# Mutations in a helical minibinder against a thioredoxin family protein

The starting design is a 77-residue minibinder modelled against a thioredoxin family protein from Pseudomonadota. Helix 1 supplies most of the interface, with support from helix 2. All structures are models, and computation, not experiment, decides whether a mutation strengthens, weakens or maintains binding.

Target sequence: MRPLLTLTLFLAVSIASSAAPGADITRIELVQREEVVLKHQQFVGNTRAQAKRAGVIRRVPQLYVYFTDFSTAWHLHGYRNGFERELALTYNHGRRERSMVEIDQLLERTLTPGGEAFGVDDLPGADIYLLLYARSGCEDCVQMRQGLDDWLAGQPSLKAVWVDIWLDPRGEG

Starting design: NREIDRIIFELEDLADYLELFLKGARMQTEKIIEDGGKDKKAVRKLAREIGKGMRESAKERRELTEELERELKKLAQ

Predicted complex (target, then binder):
Amino acid sequence: MRPLLTLTLFLAVSIASSAAPGADITRIELVQREEVVLKHQQFVGNTRAQAKRAGVIRRVPQLYVYFTDFSTAWHLHGYRNGFERELALTYNHGRRERSMVEIDQLLERTLTPGGEAFGVDDLPGADIYLLLYARSGCEDCVQMRQGLDDWLAGQPSLKAVWVDIWLDPRGEG
Amino acid sequence: NREIDRIIFELEDLADYLELFLKGARMQTEKIIEDGGKDKKAVRKLAREIGKGMRESAKERRELTEELERELKKLAQ
């Protein structure tokens, strides 16, 4: 009789069963450059509504969520504790929200860190697209990122593209 | 309350856009002053665009404020 072998098998099984798979996440980093924003806001049309339709975002955090067909699933203005439950409900019901701006307009105002254009055709295929606008030193941005990470960790069948769009140059310090 | 949070965020966003708008207006005004106001079409166009931008901002602020008041009244019920 080998009780030590039985204990070893129990311990190995317990350790292996503690891992939980999450979503398949592709992460993309983009920058909304100040000069691109300022150029677009020169006095053509010159209203906030027109700027927003053209993809000009100034206040963070903001989360834009799109379905695979790039229709707007959800748009969250600022961080709200527990927002990930509302996100889950919106995604699971497949409801579309109206938005003042389309994903191609948002991306048109971005560049890669290397200064190259990035557009909707450069996105890999996914079940969901998450565009998070952030700035350095933004505590609410950190909270929103944590909530998204937590939600995606519980979504093992989901393929997600997570695009961070930074309003300031990263690594300037 | 999601709606109240959204409206306050929108008011904050409006303030950010107005700041950027005024920075642009200042830059264009400085160029006109450097030119001595010689391009009369440019002076008149800038005046119209500043006026339009300020009026539209005031309208948005009023509308958002009214919406906020309505949402707060719902909470009082």

Binder E10, D13 and E60 form salt bridges with target R48, while binder D5 pairs with target R80 and binder D16 with target R59. Among these charges, binder F9 rests against target R59, Q62, H77 and G78, and binder Y17 lies against target R48 and R58. This design is the initial running best, and each mutant is built on, and compared with, the running best of the moment.

## Helix 1 and the basic patch

The R6K, L14I, Y17K mutant comes out behind in the prediction. In the running best, binder R6 touches target H77, and binder L14 and Y17 lie against target R48. The mutant has no reliable placement, so its new contacts are unknown. Lysine at position 17 plausibly exchanges a useful ring for a positive charge beside target arginines.

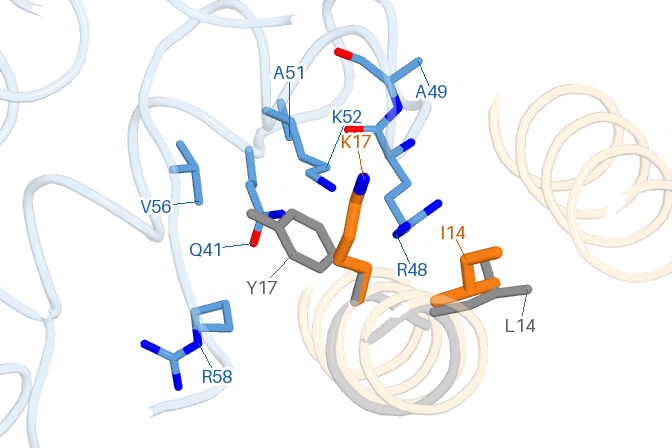
Y17K and L14I laid onto the earlier pose near target R48, K52 and R58, with old side chains gray, new ones orange and target residues blue. Throughout, dashed lines are the polar contacts of just the one model drawn; a bond that most other predictions lack is treated as absent in the text.

With E12D, L14Y and Q28D, the design falls behind in the prediction. Binder E12 had leaned on target R59 and L14 on target R48, while Q28 only grazed target Q42 and F43. No dependable complex emerges. The shorter aspartate may lose reach, or tyrosine may crowd the arginine.

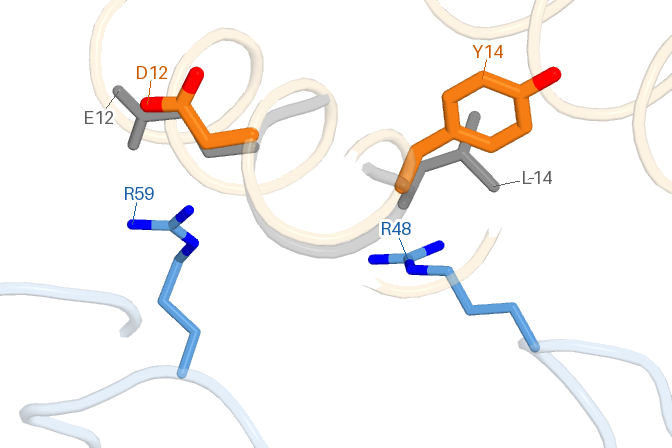
E12D and L14Y near target R48 and R59.

F9M with E49K also comes out behind in the prediction, with its position on the target uncertain. Methionine stays hydrophobic but lacks the flat face that binder F9 presents to target R59, H77 and G78. Binder E49 had scarcely reached target F43, so the lost ring is the likelier cause, though this is not isolated.

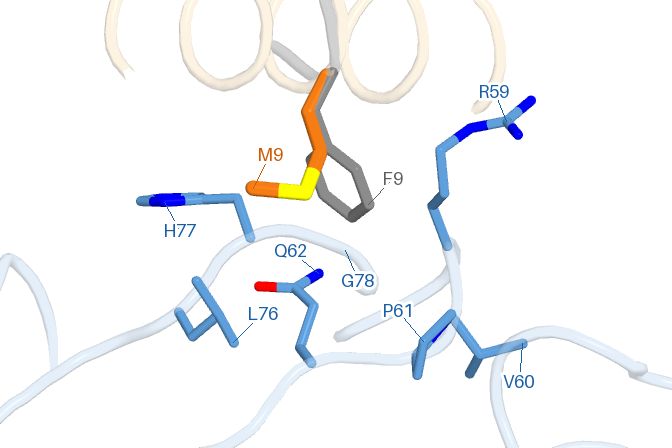
F9M laid onto the earlier pose near target R59, Q62, H77 and G78.

The prediction puts F9Y, E12D, Y17D behind the running best, again without a trustworthy pose. Tyrosine keeps the ring at binder position 9 but adds a hydroxyl, and position 12 is shortened beside target R59. Aspartate at 17 suits the charge of target R48 and R58, yet probably cannot replace the packing of a tyrosine.

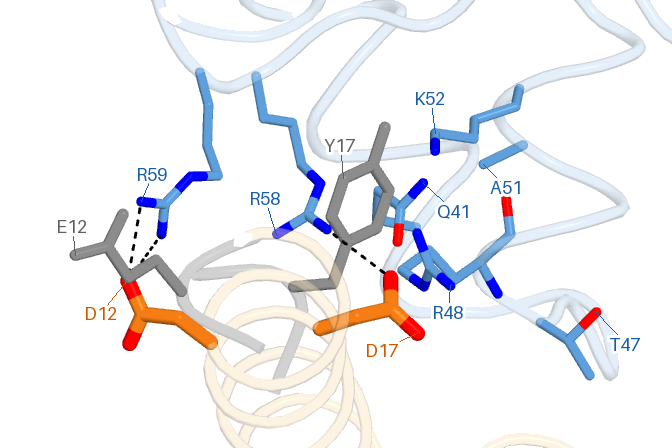
Y17D and E12D near target R48, R58 and R59.

The R6H, L20N mutant trails in the prediction. It alters the binder's contact with target H77 and replaces the leucine against target Q41 with a smaller, polar residue. Lost nonpolar surface could matter, but the model is too uncertain to show this.

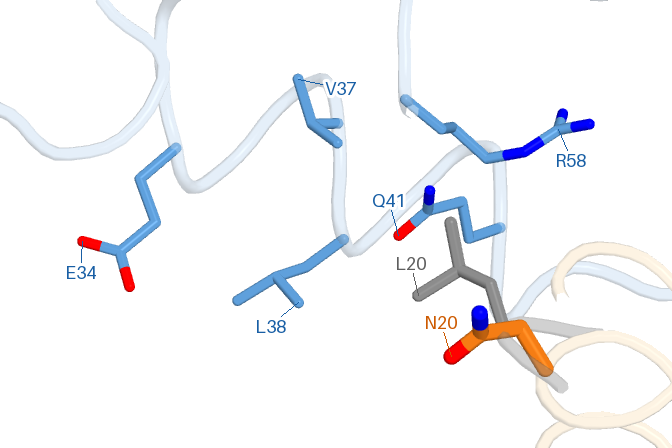
L20N near target V37, L38, Q41 and R58.

E10D, D13Q and Q28L together come out behind in the prediction, and no firm binding mode appears. Binder E10 had bridged to target R48 and K52 and hydrogen-bonded to target H77, while binder D13 also paired with R48. Shortening one acid and neutralizing the other probably disturbs this network. Position 28 had little contact to lose.

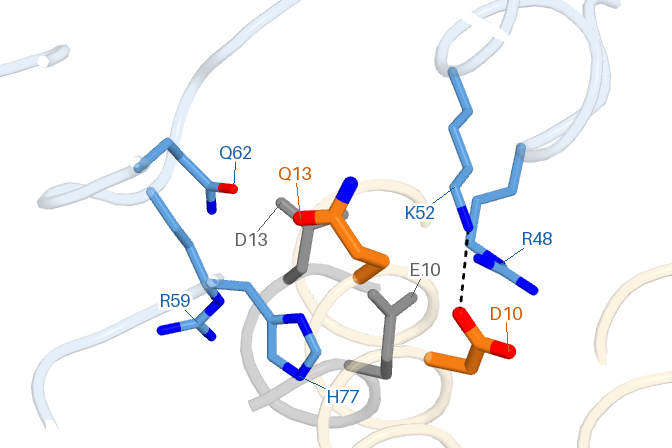
D13Q and E10D near target R48, K52 and H77.

For R2Y, D5N, E10R, the prediction again places the mutant behind, with no settled pose. The mutations remove the charges that paired binder R2 with target E97 and binder D5 with target R80. They also put arginine where E10 faced target R48 and K52, which is likely to be repulsive.

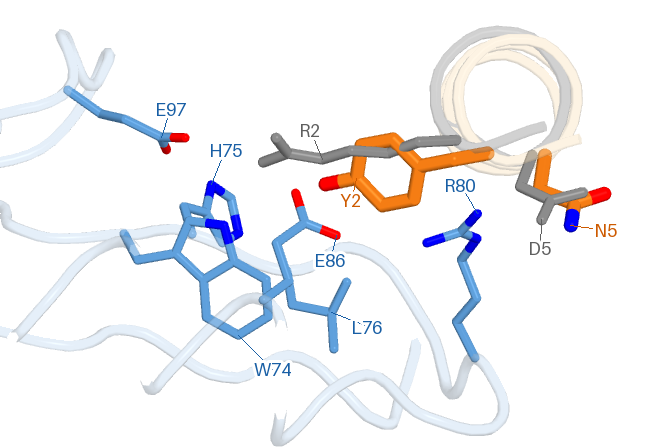
R2Y and D5N laid onto the earlier pose near target W74, R80 and E97.

## The target loop around V44 and its surroundings

The E49Q, E56S mutant comes out ahead in the prediction and becomes the running best. Whereas binder E49 only brushed target F43, Q49 lies against target V44 and hydrogen-bonds to its backbone. Binder S56 keeps the contact with target T47, which the binder's own K52 now touches too. A neutral amide, able to donate a hydrogen bond, may suit this uncharged loop better than an acid, although the two mutations are not separated.

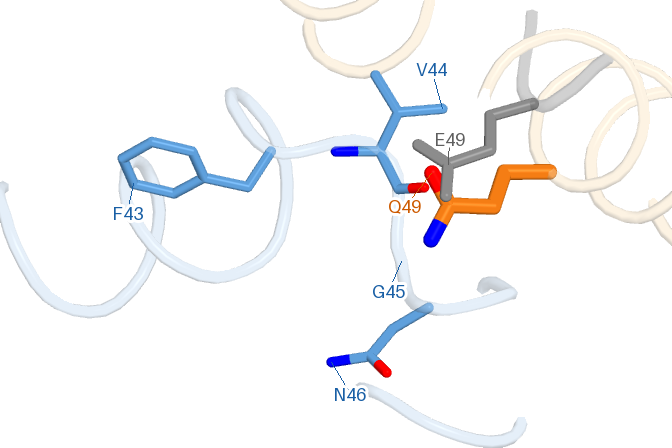
E49Q beside target F43, V44, G45 and N46.

E10G, L14D and Q49N leave the design far behind in the prediction, with no credible placement. Glycine removes the side chain linking binder position 10 to target R48, K52 and H77, and tends to weaken a helix. Aspartate gives up the leucine packing on target R48, and asparagine may be too short to reach the backbone of target V44.

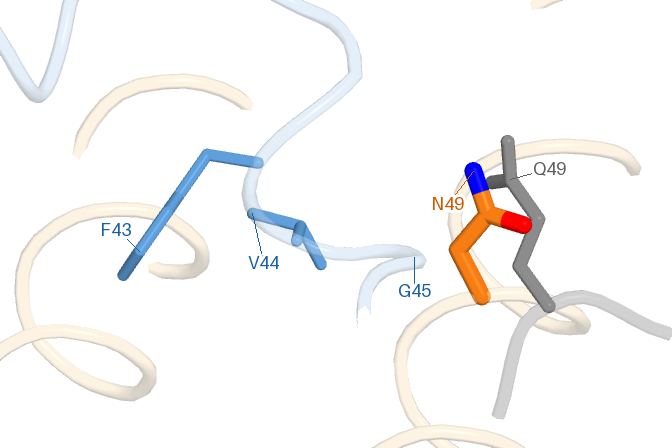
Q49N beside target F43, V44 and G45.

The D13E, Y17W, G24I mutant comes out about level in the prediction and is not carried forward. Binder E13 keeps the salt bridge to target R48, exchanges the one to R58 for K52, and hydrogen-bonds to Q62. Binder W17 stays against target R48 but loses the tyrosine's hydrogen bond to the N46 backbone. Binder I24 reaches target L38, Q41 and F43, while binder E10 loses its bridge to target K52. Gains and losses appear to cancel.

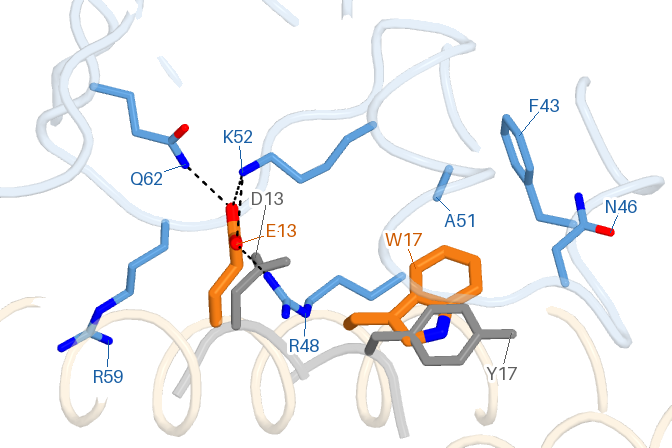
Y17W and D13E near target N46, R48, K52, R59 and Q62.

L20F, F21Y, A25V comes out behind in the prediction. Binder F20 extends from target Q41 to V37, H40 and R58, binder Y21 adds a hydrogen bond to the target V44 backbone, and binder V25 settles against V44. However, binder D13 loses its salt bridge to target R58, and binder Y17 loses touch with target Q41 and R58. The added bulk may gain peripheral contacts at the expense of central ones.

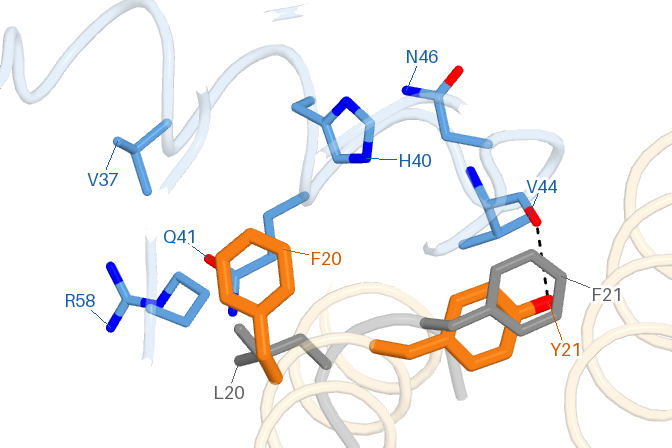
L20F and F21Y near target V37, H40, Q41, V44 and R58.

## The margins and centre of the binding face

With L18F, R26K and S57Y, the design comes out ahead in the prediction, and all three mutations enter the running best. None of these positions touches the target consistently, before or after. Elsewhere, binder F9 gains target V60, and binder D13 trades its bridge to target R58 for one to K52 and a hydrogen bond to the R59 backbone. Binder R6 leaves target H77, and binder E10 loses target K52. An indirect effect on helix packing is possible, but the contacts do not establish the cause.

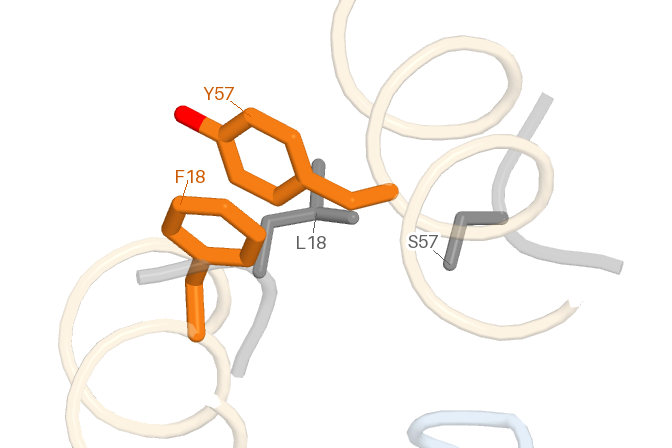
L18F and S57Y, with no target residue near enough to be drawn.

The prediction puts R2I, F9H, E12S far behind, and the binder shifts on the target. Binder R2, by now close to the like-charged target R80, gives way to an isoleucine that only skims target R85 and L89. Binder H9 hydrogen-bonds to the target H77 backbone and touches G78 and R80, but loses the phenylalanine's contacts with R59, V60 and Q62. Binder S12 also lets go of target R59, suggesting that packing around this arginine helps hold the helix in place.

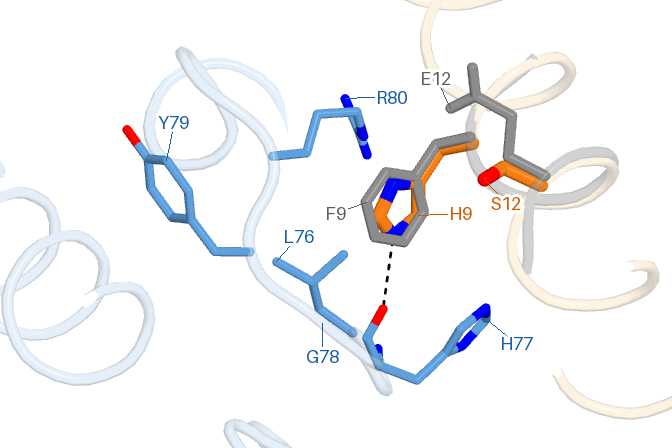
F9H and E12S near target H77, G78 and R80, with the old binder laid onto the new pose.

D16E with Q49V falls far behind in the prediction and yields no reliable complex. Binder D16 had bridged to target R59 and R170, and binder Q49 had rested on target V44 and G45. Glutamate keeps the charge but may misplace it, while valine is short, branched and less suited to a helix. Either could be responsible.

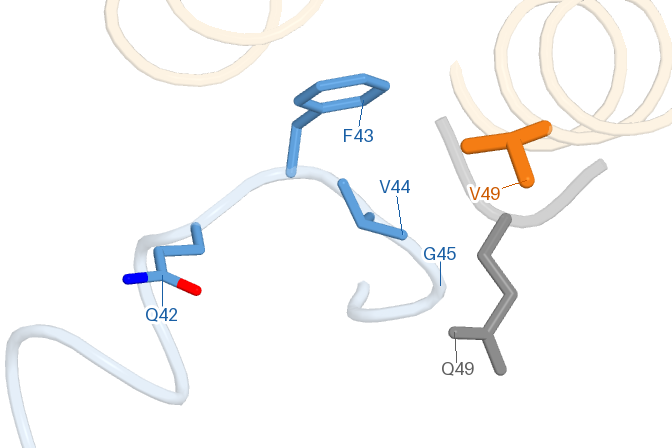
Q49V beside target F43, V44 and G45.

The G24V, K31E, R61F mutant comes out ahead in the prediction and takes over as the running best. Binder G24 hardly met the target, whereas V24 lies against target F43. Positions 31 and 61 make no lasting target contact in either form. Binder Y57 now reaches target R48 and binder D13 reaches target H77, while a few contacts lapse, including binder F9 with target Q62. Valine plausibly fills a hydrophobic gap, but isoleucine there was part of a level mutant, so the other mutations may contribute.

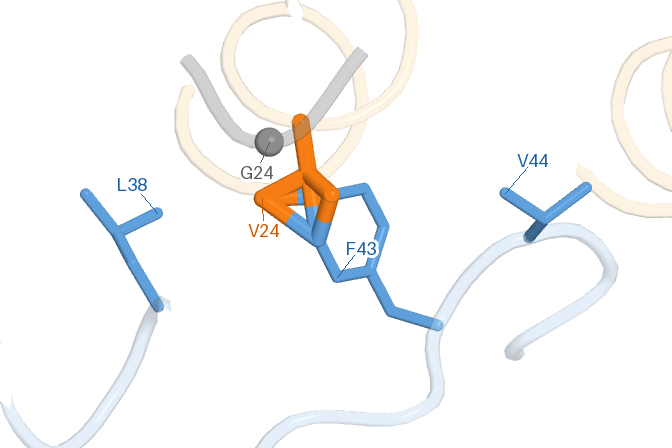
G24V near target L38, F43 and V44.

D13E, Y17K and K23P come out far behind in the prediction, with the pose unresolved. Binder Y17 had lain against target R48, A51, K52, V56 and R58 and hydrogen-bonded to the V56 backbone. Binder K23 had paired with target E34, and binder D13 with target R48 and K52. Since D13E was tolerated in an earlier combination, lysine in this basic patch and proline within helix 1 are the likelier liabilities.

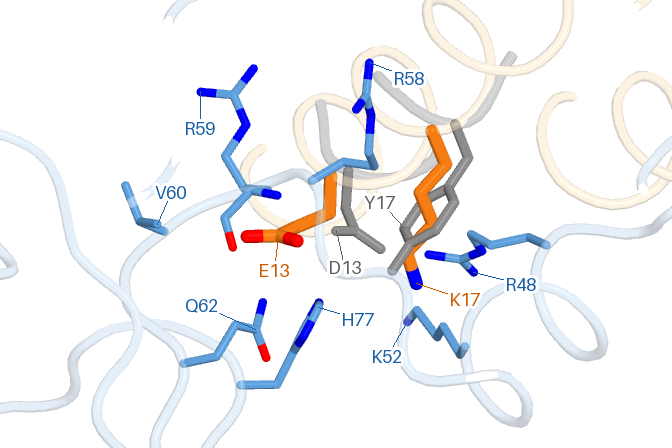
D13E and Y17K laid onto the earlier pose near target R48, K52, R58 and R59.

The F21H, S56P, L64V mutant ends up behind in the prediction. Binder position 21 still only grazes target N46, position 56 still touches target T47, and position 64 loses a marginal contact with target R48. These small differences explain little, though proline may strain helix 2.

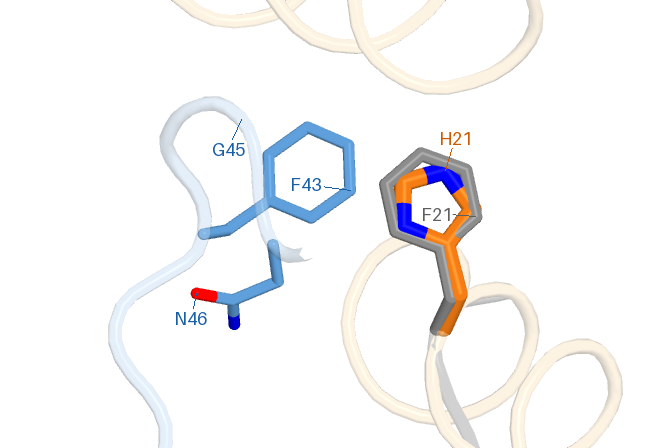
F21H near target F43, G45 and N46.

## The resulting interface

The best design overall carries L18F, G24V, R26K, K31E, E49Q, E56S, S57Y and R61F. It comes out far ahead of the starting design in the prediction, with a confidently modelled interface.

Final design: NREIDRIIFELEDLADYFELFLKVAKMQTEEIIEDGGKDKKAVRKLARQIGKGMRSYAKEFRELTEELERELKKLAQ

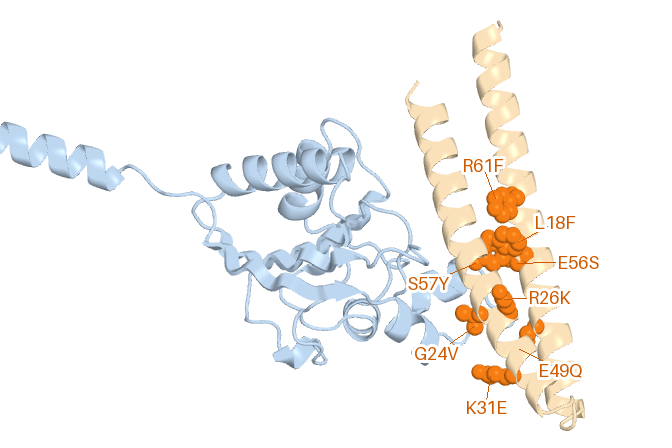
The whole final complex, with the target pale blue, the binder pale orange and side chains that differ from the start as orange spheres.

Because mutations were always combined, preferences at single positions are inferences. The predictions favor a binder with acids at positions 10, 13, 16 and 60, facing target R48, K52, R59 and R170. They favor phenylalanine at 9 against target R59, V60, H77 and G78, and a large aromatic residue at 17 against target R48. Binder E12 and L14 add packing on target R59 and R48, respectively.

Toward the edge, the predictions favor leucine at binder position 20, lysine at 23 opposite target E34, and a compact hydrophobic residue at 24 against target F43. Glutamine at 49 and serine at 56 suit the target loop from V44 to T47, and tyrosine at 57 reaches target R48. The predictions argue against positive charge at binder positions 10 and 17, loss of the phenylalanine at 9, shorter side chains at 10, 12 and 49, combined bulk at 20, 21 and 25, and proline within either helix.